An antibody Fv against a Bacillaceae DUF327 protein

The starting design is an antibody Fv that lies across the helices of a DUF327 domain-containing protein from Bacillaceae. All structures and effects described here are predictions from a structural model, plausible but untested by experiment.

Target sequence: MKINQDIRIAADKQNIRHQEAPSSAGSFRNAVLKESGQMKVSQLNQMIAELEAAGSRLSRSRNFQDLAKVKGLVKKIVQEAVDYGMQLKESKSWDYQGNSRSHKLIEQIDDKLIVLTEDLVKKEKTAIDILGTVGEIKGMLVNLYI

Starting design: VH: QVQLQESGPGLVAPSQSLSITCTVSGFPLTNFSMNWVRQPPGKGLEWLGMIRSSGKTYYNSALKSRLSISKDNSKSQVFLKMNSLHTDDTARYYCARYTILGMDYWGQGTTLTVSS VL: DIVLTQSPASLSASVGETVTITCRASGNFVVDLAWYQQKQGKSPQLLVYSAFLLADGVPSRFSGSGSGTQYSLKINSLQPEDFGSYYCQHQWGYPWTFGGGTKLEIK

Co-folded model of the target and the binder:
């Protein structure tokens, strides 16, 4: 006689919109691991919001202190996104060909930080131009961890 | 496994030119920027220049007229050329991989002596 | 070009002590500042990036701080493996430059 339903424990019901493989043997450990991953993504999303706020301040102030804060946040988000990617793969080797797309994206982000620095000192660049560059960096950063 | 190894002539006469090669493995040069840094005996580190993954280069201001950095992505090699050598160019020469976070992997360096 | 002035140039300390190394930038801007450790006869290793953030695998007894043109590297509870030279380095704009270095010796 087969069990009529392989019903997941109640914790799994609240995580249906994510890829999950219901399992009777490890469901509470899987829920803890999934919740840990959701906390990391939530942390990264919060850091993205902080970057948006810092970028808005930079566009108005155009001072080097605010630029350094933007750059620091970008680099921290990159480090956290890399740590998250290694956690998902259970790997300590993030550098090899399996991560080529992410490494190219990181290099592009670094290039955009140079553009942002140049935009800050160019008289013809406006607050809208600076916000646009920050927006491009934000988009690239989100792509590192989604 | 990421590895970087510098190779060069060891000993060169003044007024001659230098060519040092950095051979890398474990990562593609199309994804990373590469730096050259030197250290005279008993002295500190001096940044010489960088080649971006795109091929764009940047140089130490004081040395710019004598430096050229290039690479061959297919051979996984980065090249440092320096003209008009002087005895003050005696140093250990390092190549280093850069990510947005910093120079995370360095070669062991190769020693250049400029002497008659 | 940005000049980075480290102090002290050399420092003697005992295992278990806390030491602080400083790096002062010319000009009045905030920089992307990194700290590197170089043990004798070895290649440099990245310790700190963005003035505050530890590189992967760096012990928590290391910490970076600072703002404006003044930055510090602090080593709490000094260990035998911490002796060597320390360099600050900026990545703000080109050219990049290193500080003159601080040699940390065992007392």
């Amino acid at each position: 006689m087969k069990i009529n339903q392989d019903i997941r424990i109640a914790a799994d019901k609240q995580n249906i919109r994510h890829q999950e493989a219901p399992s009777s043997a490890g469901s509470f450990r899987n829920a803890v691991l999934k919740e840990s991953g959701q906390m990391k993504v939530s942390q990264l999303n919060q850091m993205i919001a902080e970057l948006e706020a810092a970028g808005s301040r930079l566009s108005r102030s155009r001072n080097f202190q605010d630029l350094a804060k933007v750059k620091g946040l970008v680099k921290k988000i990159v480090q956290e996104a890399v740590d998250y990617g290694m956690q998902l793969k259970e790997s300590k080797s993030w550098d090899y060909q399996g991560n080529s797309r992410s490494h190219k994206l990181i290099e592009q982000i670094d290039d955009k930080l140079i553009v942002l620095t140049e935009d800050l000192v160019k008289k013809e660049k406006t607050a809208i131009d600076i916000l646009g560059t920050v927006g491009e960096i934000k988009g690239m950063l989100v792509n590192l961890y989604i | 496994q990421v590895q970087l190894q510098e190779s060069g002539p060891g000993l060169v006469a003044p007024s001659q030119s230098l060519s040092i090669t950095c051979t890398v493995s474990g990562f593609p040069l199309t994804n990373f920027s590469m730096n050259w840094v030197r250290q005279p005996p008993g002295k500190g580190l001096e940044w010489l220049g960088m080649i971006r993954s795109s091929g764009k280069t940047y140089y130490n201001s004081a040395l710019k007229s004598r430096l050229s950095i290039s690479k061959d992505n297919s051979k996984s090699q980065v090249f440092l050329k320096m003209n008009s050598l002087h005895t003050d160019d005696t140093a250990r020469y390092y190549c280093a991989r850069y990510t947005i976070l910093g120079m995370d992997y360095w070669g062991q360096g190769t020693t250049l002596t400029v002497s008659s | 070009d940005i000049v980075l002035t480290q102090s002290p140039a050399s420092l003697s300390a005992s295992v278990g002590e806390t030491v602080t190394i400083t790096c002062r930038a010319s000009g009045n801007f905030v920089v992307d500042l990194a700290w590197y450790q170089q043990k004798q006869g070895k290649s440099p290793q990245l310790l700190v990036y963005s003035a505050f953030l530890l590189a992967d695998g760096v012990p928590s007894r290391f910490s970076g701080s600072g703002s404006g043109t003044q930055y510090s590297l602090k080593i709490n509870s000094l260990q035998p493996e911490d002796f060597g030279s320390y360099y600050c380095q900026h990545q703000w704009g080109y050219p990049w430059t290193f500080g003159g270095g601080t040699k940390l010796e065992i007392k």

Numbering runs sequentially along each chain, not by an antibody scheme. Binder residues carry VH or VL, and residues without a chain label belong to the target.

VH faces an acidic stretch, where VH R52 forms salt bridges with E107, D110 and D111, while VH S33 and VH S53 hydrogen-bond to E107. In CDR-H3, VH I100 nestles among V78, I106, I109 and L113. VL meets a basic stretch, with VL D32 pairing with K71 and K75, and nearby VL W92 rests against F64, L67 and T117. Each step makes substitutions in the parent, the best design so far, and is compared with it.

1. Does VH R97I/VL L53M disrupt the binder's association with the target? No, predicted association is about the same, so the parent stays. Isoleucine at VH 97 gives up the salt bridge with D95, while methionine at VL 53 leans on K76 as leucine did. The binder shifts, and the hydrogen bonds from VH N31 to S100 and from VH S33 to E107 disappear. These losses cost little, which suggests that the D95 bridge is dispensable.

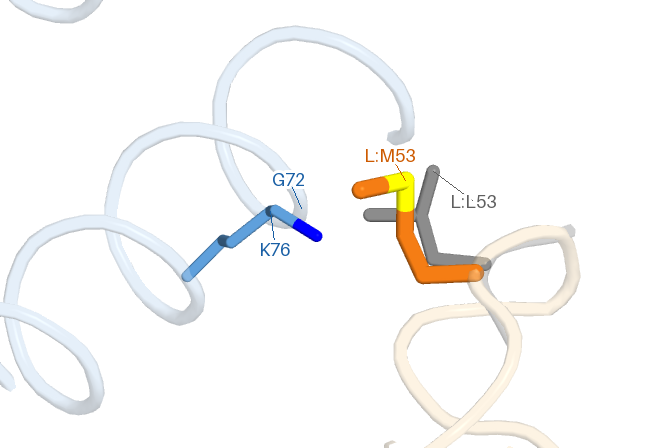
VL L53M is shown near G72 and K76, with the old binder laid onto the new pose, the old side chain gray, the new one orange and target residues blue. Dashes in these pictures mark polar contacts in a single prediction; the text counts only contacts that most of the models share.

2. How does VH N31G/S53D/L101Y change affinity for the target? It probably leaves it unchanged, and the parent is kept. Glycine at VH 31 has no side chain to bond with S100, and tyrosine at VH 101 only brushes K75 and Q79, where leucine sat snugly. Aspartate at VH 53 trades a side-chain hydrogen bond to E107 for a salt bridge with K104. As the binder resettles, VL S50 bonds to K75 and VL Y49 lets go of Q79. Gains and losses seem to cancel.

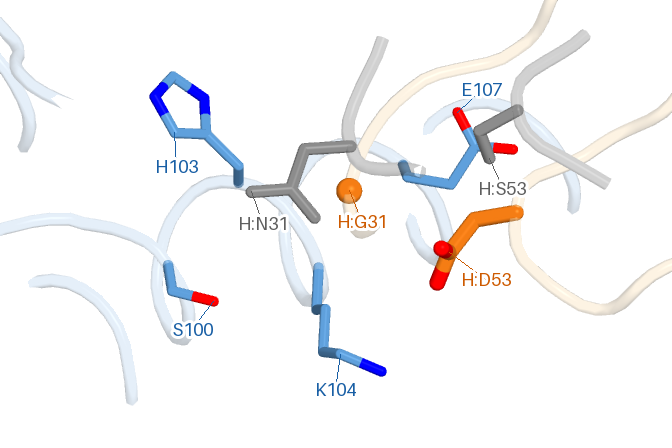
VH N31G and VH S53D are shown with S100, H103, K104 and E107.

3. Good or bad for binding: VH S33D/Y58E/L101F? Very bad, by prediction, and the variant is dropped. The model cannot place it reliably, so only the old contacts offer clues. VH S33 bonded to E107, and an aspartate there would face a like charge. VH Y58 had no lasting contact, though glutamate adds further negative charge, and VH L101 lay against K75 and Q79. Repulsion is a reasonable guess, but the substitutions cannot be separated.

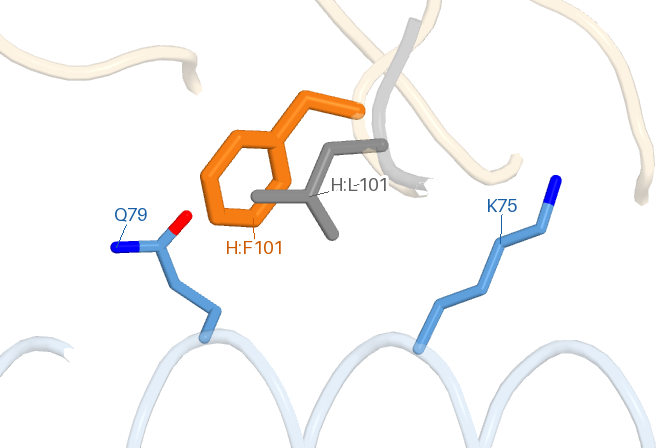
VH L101F is shown near K75 and Q79, with the variant laid onto the parent's pose.

4. In the computational model, does VH R52G/VL D32E/L53F tighten or loosen the complex? It loosens it greatly, leaving no dependable placement, and the parent stays. Glycine removes the VH arginine that paired with E107, D110 and D111, which seems the likeliest cause. Glutamate at VL 32 keeps the charge that met K71 and K75 but reaches farther, and phenylalanine at VL 53 puts a ring beside K76. Either could add to the damage.

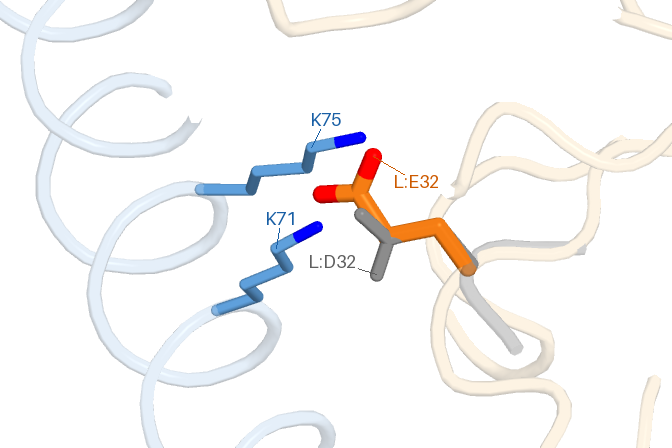
VL D32E is shown near K71 and K75, with the variant laid onto the parent's pose.

5. Is association disrupted by VH Y98D/VL D32Q/S50Y? Yes, severely in the prediction, and the variant, whose position is left uncertain, is discarded. VH Y98 touched and hydrogen-bonded to D110, which an aspartate would tend to repel. Glutamine at VL 32 cannot form salt bridges with K71 and K75, and tyrosine at VL 50 adds bulk where serine skimmed G72 and K75. Any of these could be responsible.

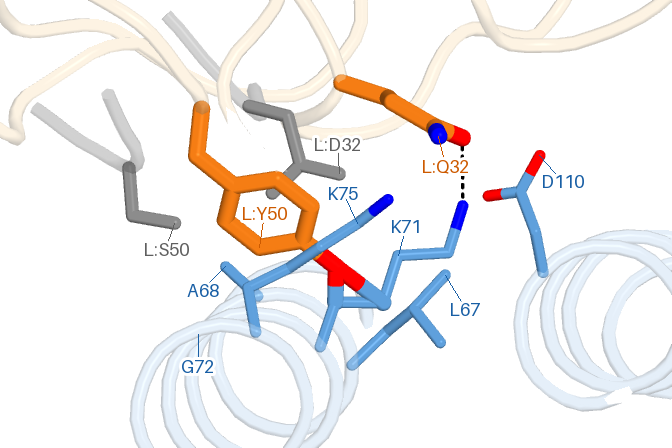
VL S50Y and VL D32Q are shown with target residues including A68, K71, G72 and K75.

6. What does VH N31D/VL L53H do to affinity? It probably raises it, and both substitutions enter the new parent. Aspartate at VH 31 keeps asparagine's hydrogen bond to S100 and its contacts with H103 and K104. Histidine at VL 53 touches K76 more lightly than leucine did, and VL W92 loses T117. The contacts do not explain the gain, although a negative charge near K104 may help.

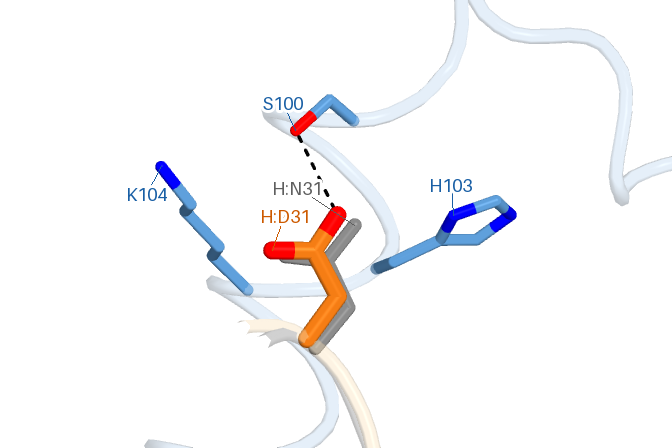
VH N31D is shown with S100, H103 and K104, with the old binder laid onto the new pose.

7. Is VH T99I/VL V31S good or bad for binding? Good, the model predicts, and both are carried forward. Threonine at VH 99 made no steady contact, whereas isoleucine fits against W94, H103 and I106, a largely nonpolar patch suited to a branched hydrocarbon side chain. Serine at VL 31 meets A68, which valine did not hold. The binder also moves, adding a backbone hydrogen bond from VH S33 to E107 and closer contact between VH R52 and D110. Covering the nonpolar patch is an appealing explanation, but the credit belongs to the pair.

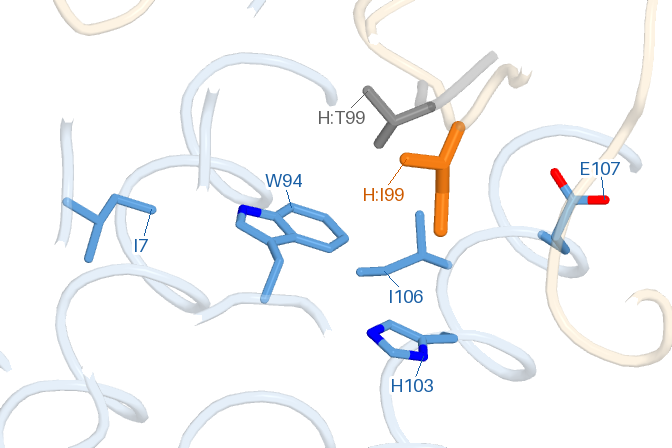
VH T99I is shown with target residues including W94, H103 and I106.

8. Does VH F32H/VL S31R/S50D tighten or loosen the modelled complex? It loosens it, so the parent from step 7 stands. Histidine at VH 32 still meets H103, but neighboring VH I99 loses W94. Arginine at VL 31 only grazes A68, where serine sat close, and aspartate at VL 50 forms no salt bridge with nearby K75. The new charges find no partners, and the contacts gained in step 7 are partly undone, which may explain the decline.

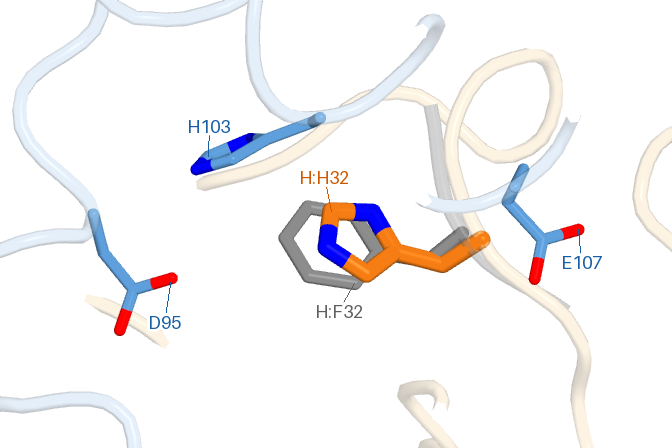
VH F32H is shown with D95, H103 and E107.

9. Does VL V30A/W92F disrupt association? No, association is predicted to be unaffected, and neither is adopted. Valine at VL 30 has no steady contact in this parent, while the smaller alanine settles against L67 and A68. Phenylalanine at VL 92 keeps F64, L67 and the backbone hydrogen bond to K71, exchanging A68 for T117 and V121. VH R52 eases away from D110. The nonpolar surface around F64 appears to accept either aromatic ring.

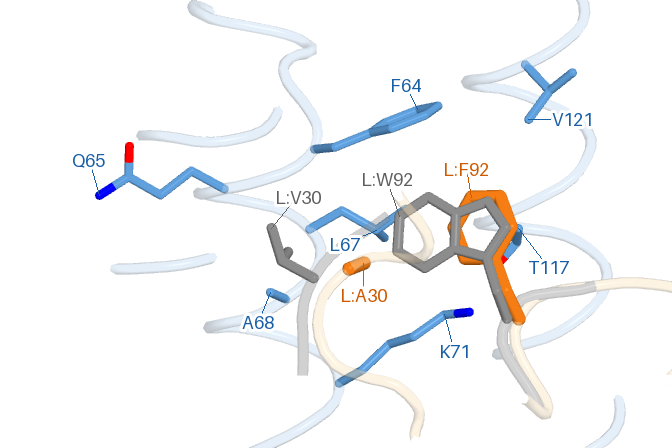
VL W92F and VL V30A are shown with target residues including F64, L67, A68, T117 and V121.

10. How does VH F32L/VL V30A change affinity? It probably changes little, and the parent remains. Leucine at VH 32 touches H103 as phenylalanine did, so a ring seems unnecessary there. Alanine at VL 30 gains F64, L67 and A68, and the VL L54 backbone bonds to Q79. Against that, VH I99 loses H103 and VH S33 loses its backbone bond to E107. Contacts are rearranged with no clear benefit.

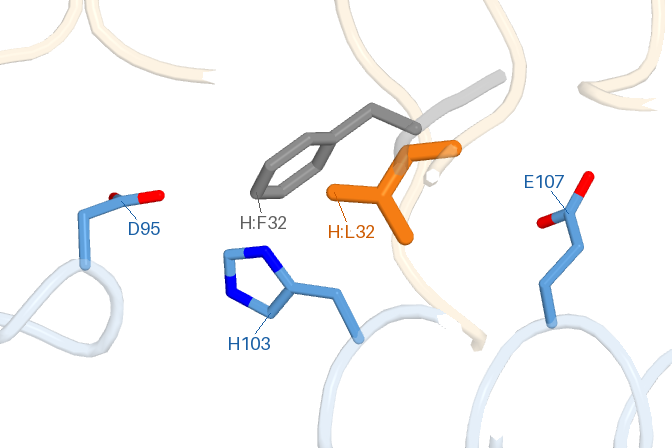
VH F32L is shown with D95, H103 and E107.

11. Good or bad for binding: VH S33D/Y105L? Bad, according to the model, and both are left behind. Serine at VH 33 hydrogen-bonded to E107, whereas aspartate holds a negative charge close to E107 and D110. VH R52 also loses its bond to the E107 backbone. Leucine at VH 105 gives up only a glancing touch on D95. Repulsion at VH 33 is therefore the likelier cause, in keeping with step 3.

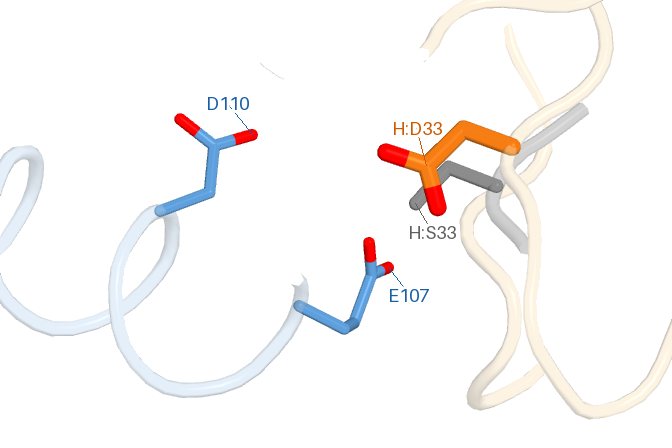
VH S33D is shown with E107 and D110.

12. In the model, does VH R52D/S53R tighten or loosen the complex? It loosens it sharply, with no trustworthy arrangement found, and the parent is retained. Aspartate at VH 52 reverses the charge that paired with E107, D110 and D111. Arginine at VH 53 replaces a small serine that bonded to E107. Moving the positive charge along by one residue does not rescue the design, so its exact placement probably matters.

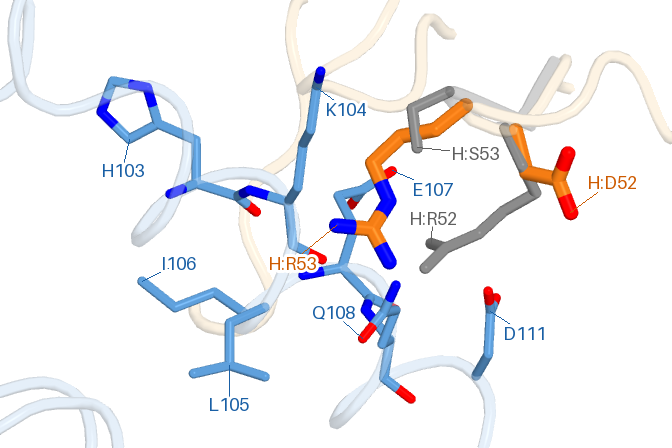
VH S53R and VH R52D are shown near K104, E107, Q108 and D111, with the variant laid onto the parent's pose.

13. Does VH S54K/VL W92F disrupt association with the target? No, computed association holds about level, and the parent stays. Serine at VH 54 had no steady partner, and lysine only skims Q108, without pairing with the acidic cluster. Phenylalanine at VL 92 again swaps A68 for T117 and V121. VH D31 gains a salt bridge with K104, but no overall advantage follows.

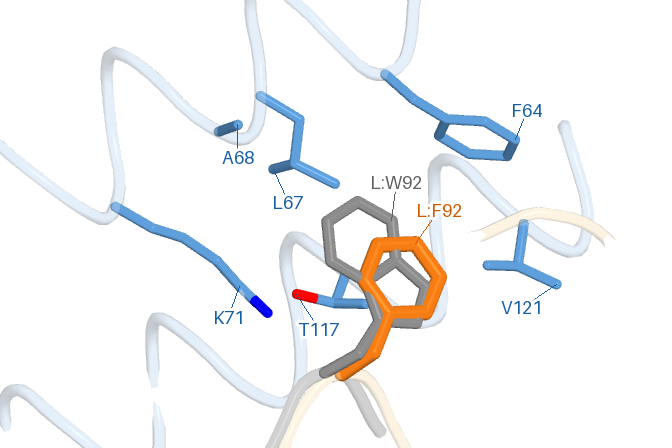
VL W92F is shown with F64, L67, A68, K71, T117 and V121.

14. How does VH S33Y/VL A55Y affect affinity? It probably lowers it greatly, and the variant is set aside. Tyrosine at VH 33 replaces serine's bonds to E107 with contacts on E107, D110 and I114 and a hydrogen bond to D111. However, the binder shifts, and VH R52 loses both its salt bridge and its backbone bond to E107. VL 55 has no steady target contact before or after. The large VH ring may crowd the arginine, though an indirect effect from VL 55 remains possible.

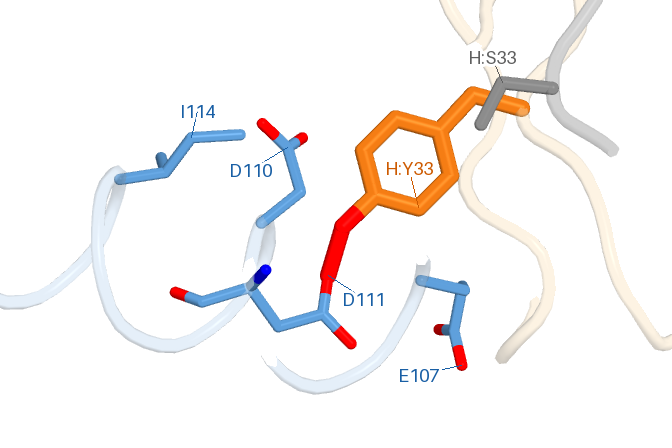
VH S33Y is shown with E107, D110, D111 and I114.

15. Is VH D104E/VL D56N good or bad for binding? Neither, in the prediction, so the parent is kept. VH 104 makes no lasting target contact as either acid, and asparagine at VL 56 loses only aspartate's faint touch on Q79. Such mild changes at the margin of the interface presumably have little to disturb.

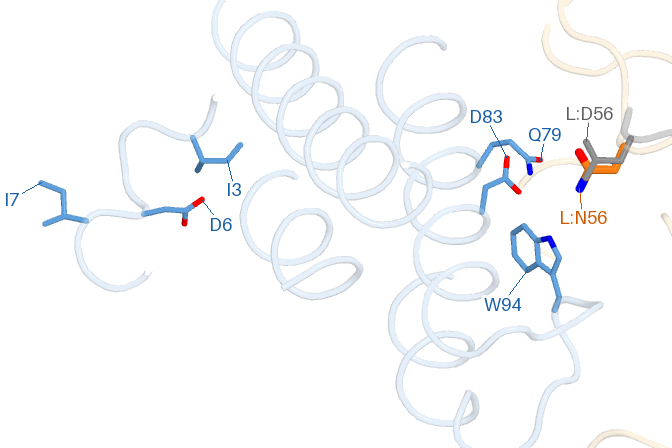
VL D56N is shown with target residues including Q79, D83 and W94.

16. Does VH R52K/VL A55M tighten or loosen the computed complex? Neither; it is essentially unchanged, and the parent remains. Lysine at VH 52 keeps the salt bridges with E107, D110 and D111, though it lacks arginine's bond to the E107 backbone. Methionine at VL 55, like alanine, stays off the target. Set beside steps 4 and 12, this suggests that VH 52 needs a positive charge more than it needs arginine itself.

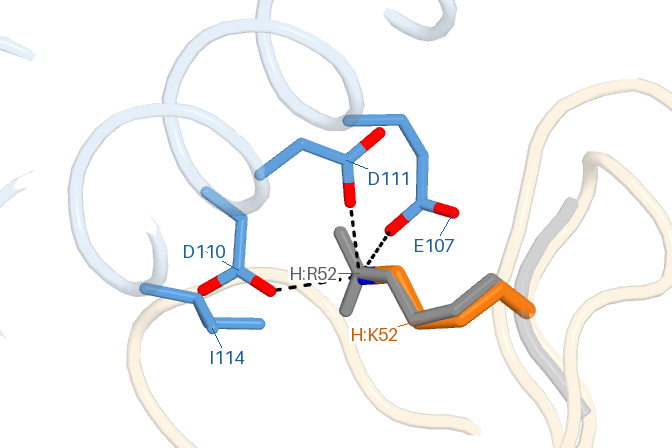
VH R52K is shown with E107, D110, D111 and I114.

17. Does VL V30A/H53Y/G93L disrupt association? No, predicted association is promoted, and all three are carried forward. Alanine at VL 30 gains F64, L67 and A68. Tyrosine at VL 53 lies against G72 and K76, where histidine made only slight contact, and leucine at VL 93 reaches T117 and V121, which glycine could not. VH I100 gains I109 and L113, although VL W92 loses its backbone bond to K71. Since VL V30A brought no net gain in steps 9 and 10, the benefit probably involves the added nonpolar contact at VL 53, VL 93 or both.

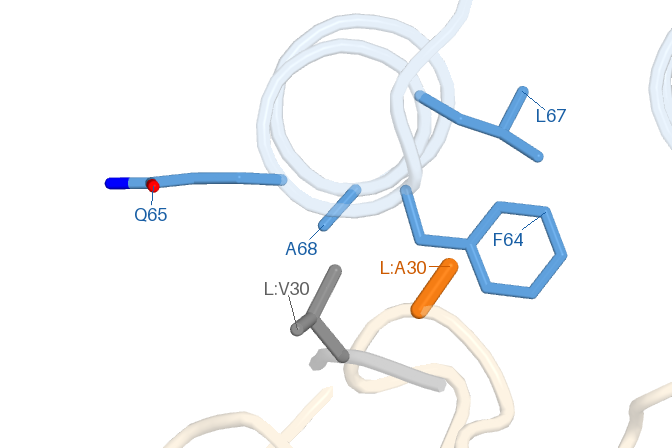
VL V30A is shown with F64, Q65, L67 and A68.

The design from step 17 is the best overall. It differs from the start by VH N31D/T99I and VL V30A/V31S/L53Y/G93L, and it is predicted to bind far better, with a confidently modelled interface.

Final design: VH: QVQLQESGPGLVAPSQSLSITCTVSGFPLTDFSMNWVRQPPGKGLEWLGMIRSSGKTYYNSALKSRLSISKDNSKSQVFLKMNSLHTDDTARYYCARYIILGMDYWGQGTTLTVSS VL: DIVLTQSPASLSASVGETVTITCRASGNFASDLAWYQQKQGKSPQLLVYSAFYLADGVPSRFSGSGSGTQYSLKINSLQPEDFGSYYCQHQWLYPWTFGGGTKLEIK

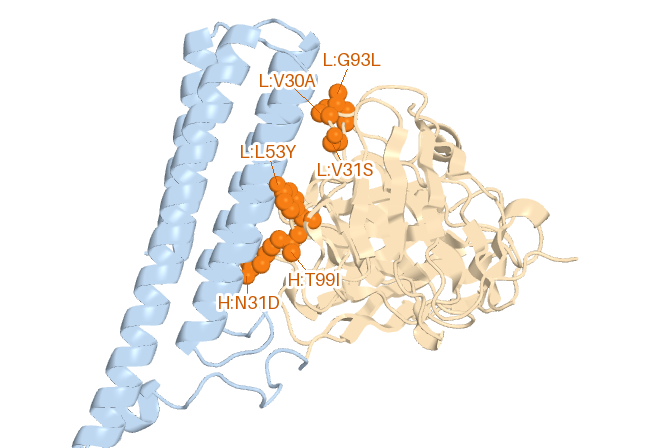
The whole final complex is shown with the target pale blue, the binder pale orange and side chains that differ from the start as orange spheres.

The predictions favor a binder that matches the target's charges and covers the nonpolar surface around them. The cluster of E107, D110 and D111 wants arginine or lysine at VH 52, with a small, uncharged hydrogen-bonding residue such as serine at VH 33 and with VH Y98 beside D110. K71 and K75 pair with aspartate at VL 32, which is best kept, although its replacements were never tested alone. Aspartate at VH 31 suits the region of S100 and K104.

Around these charges, the model favors isoleucines at VH 99 and VH 100, against the surface from W94 and I106 to V78 and L113. The patch of F64, L67, T117 and V121 takes an aromatic ring at VL 92, flanked in the best design by alanine at VL 30 and leucine at VL 93, while tyrosine at VL 53 covers G72 and K76. The predictions argue against removing or reversing the charge at VH 52, placing acids at VH 33 or VH 98, and adding bulk at VH 33, even when that bulk makes new contacts of its own.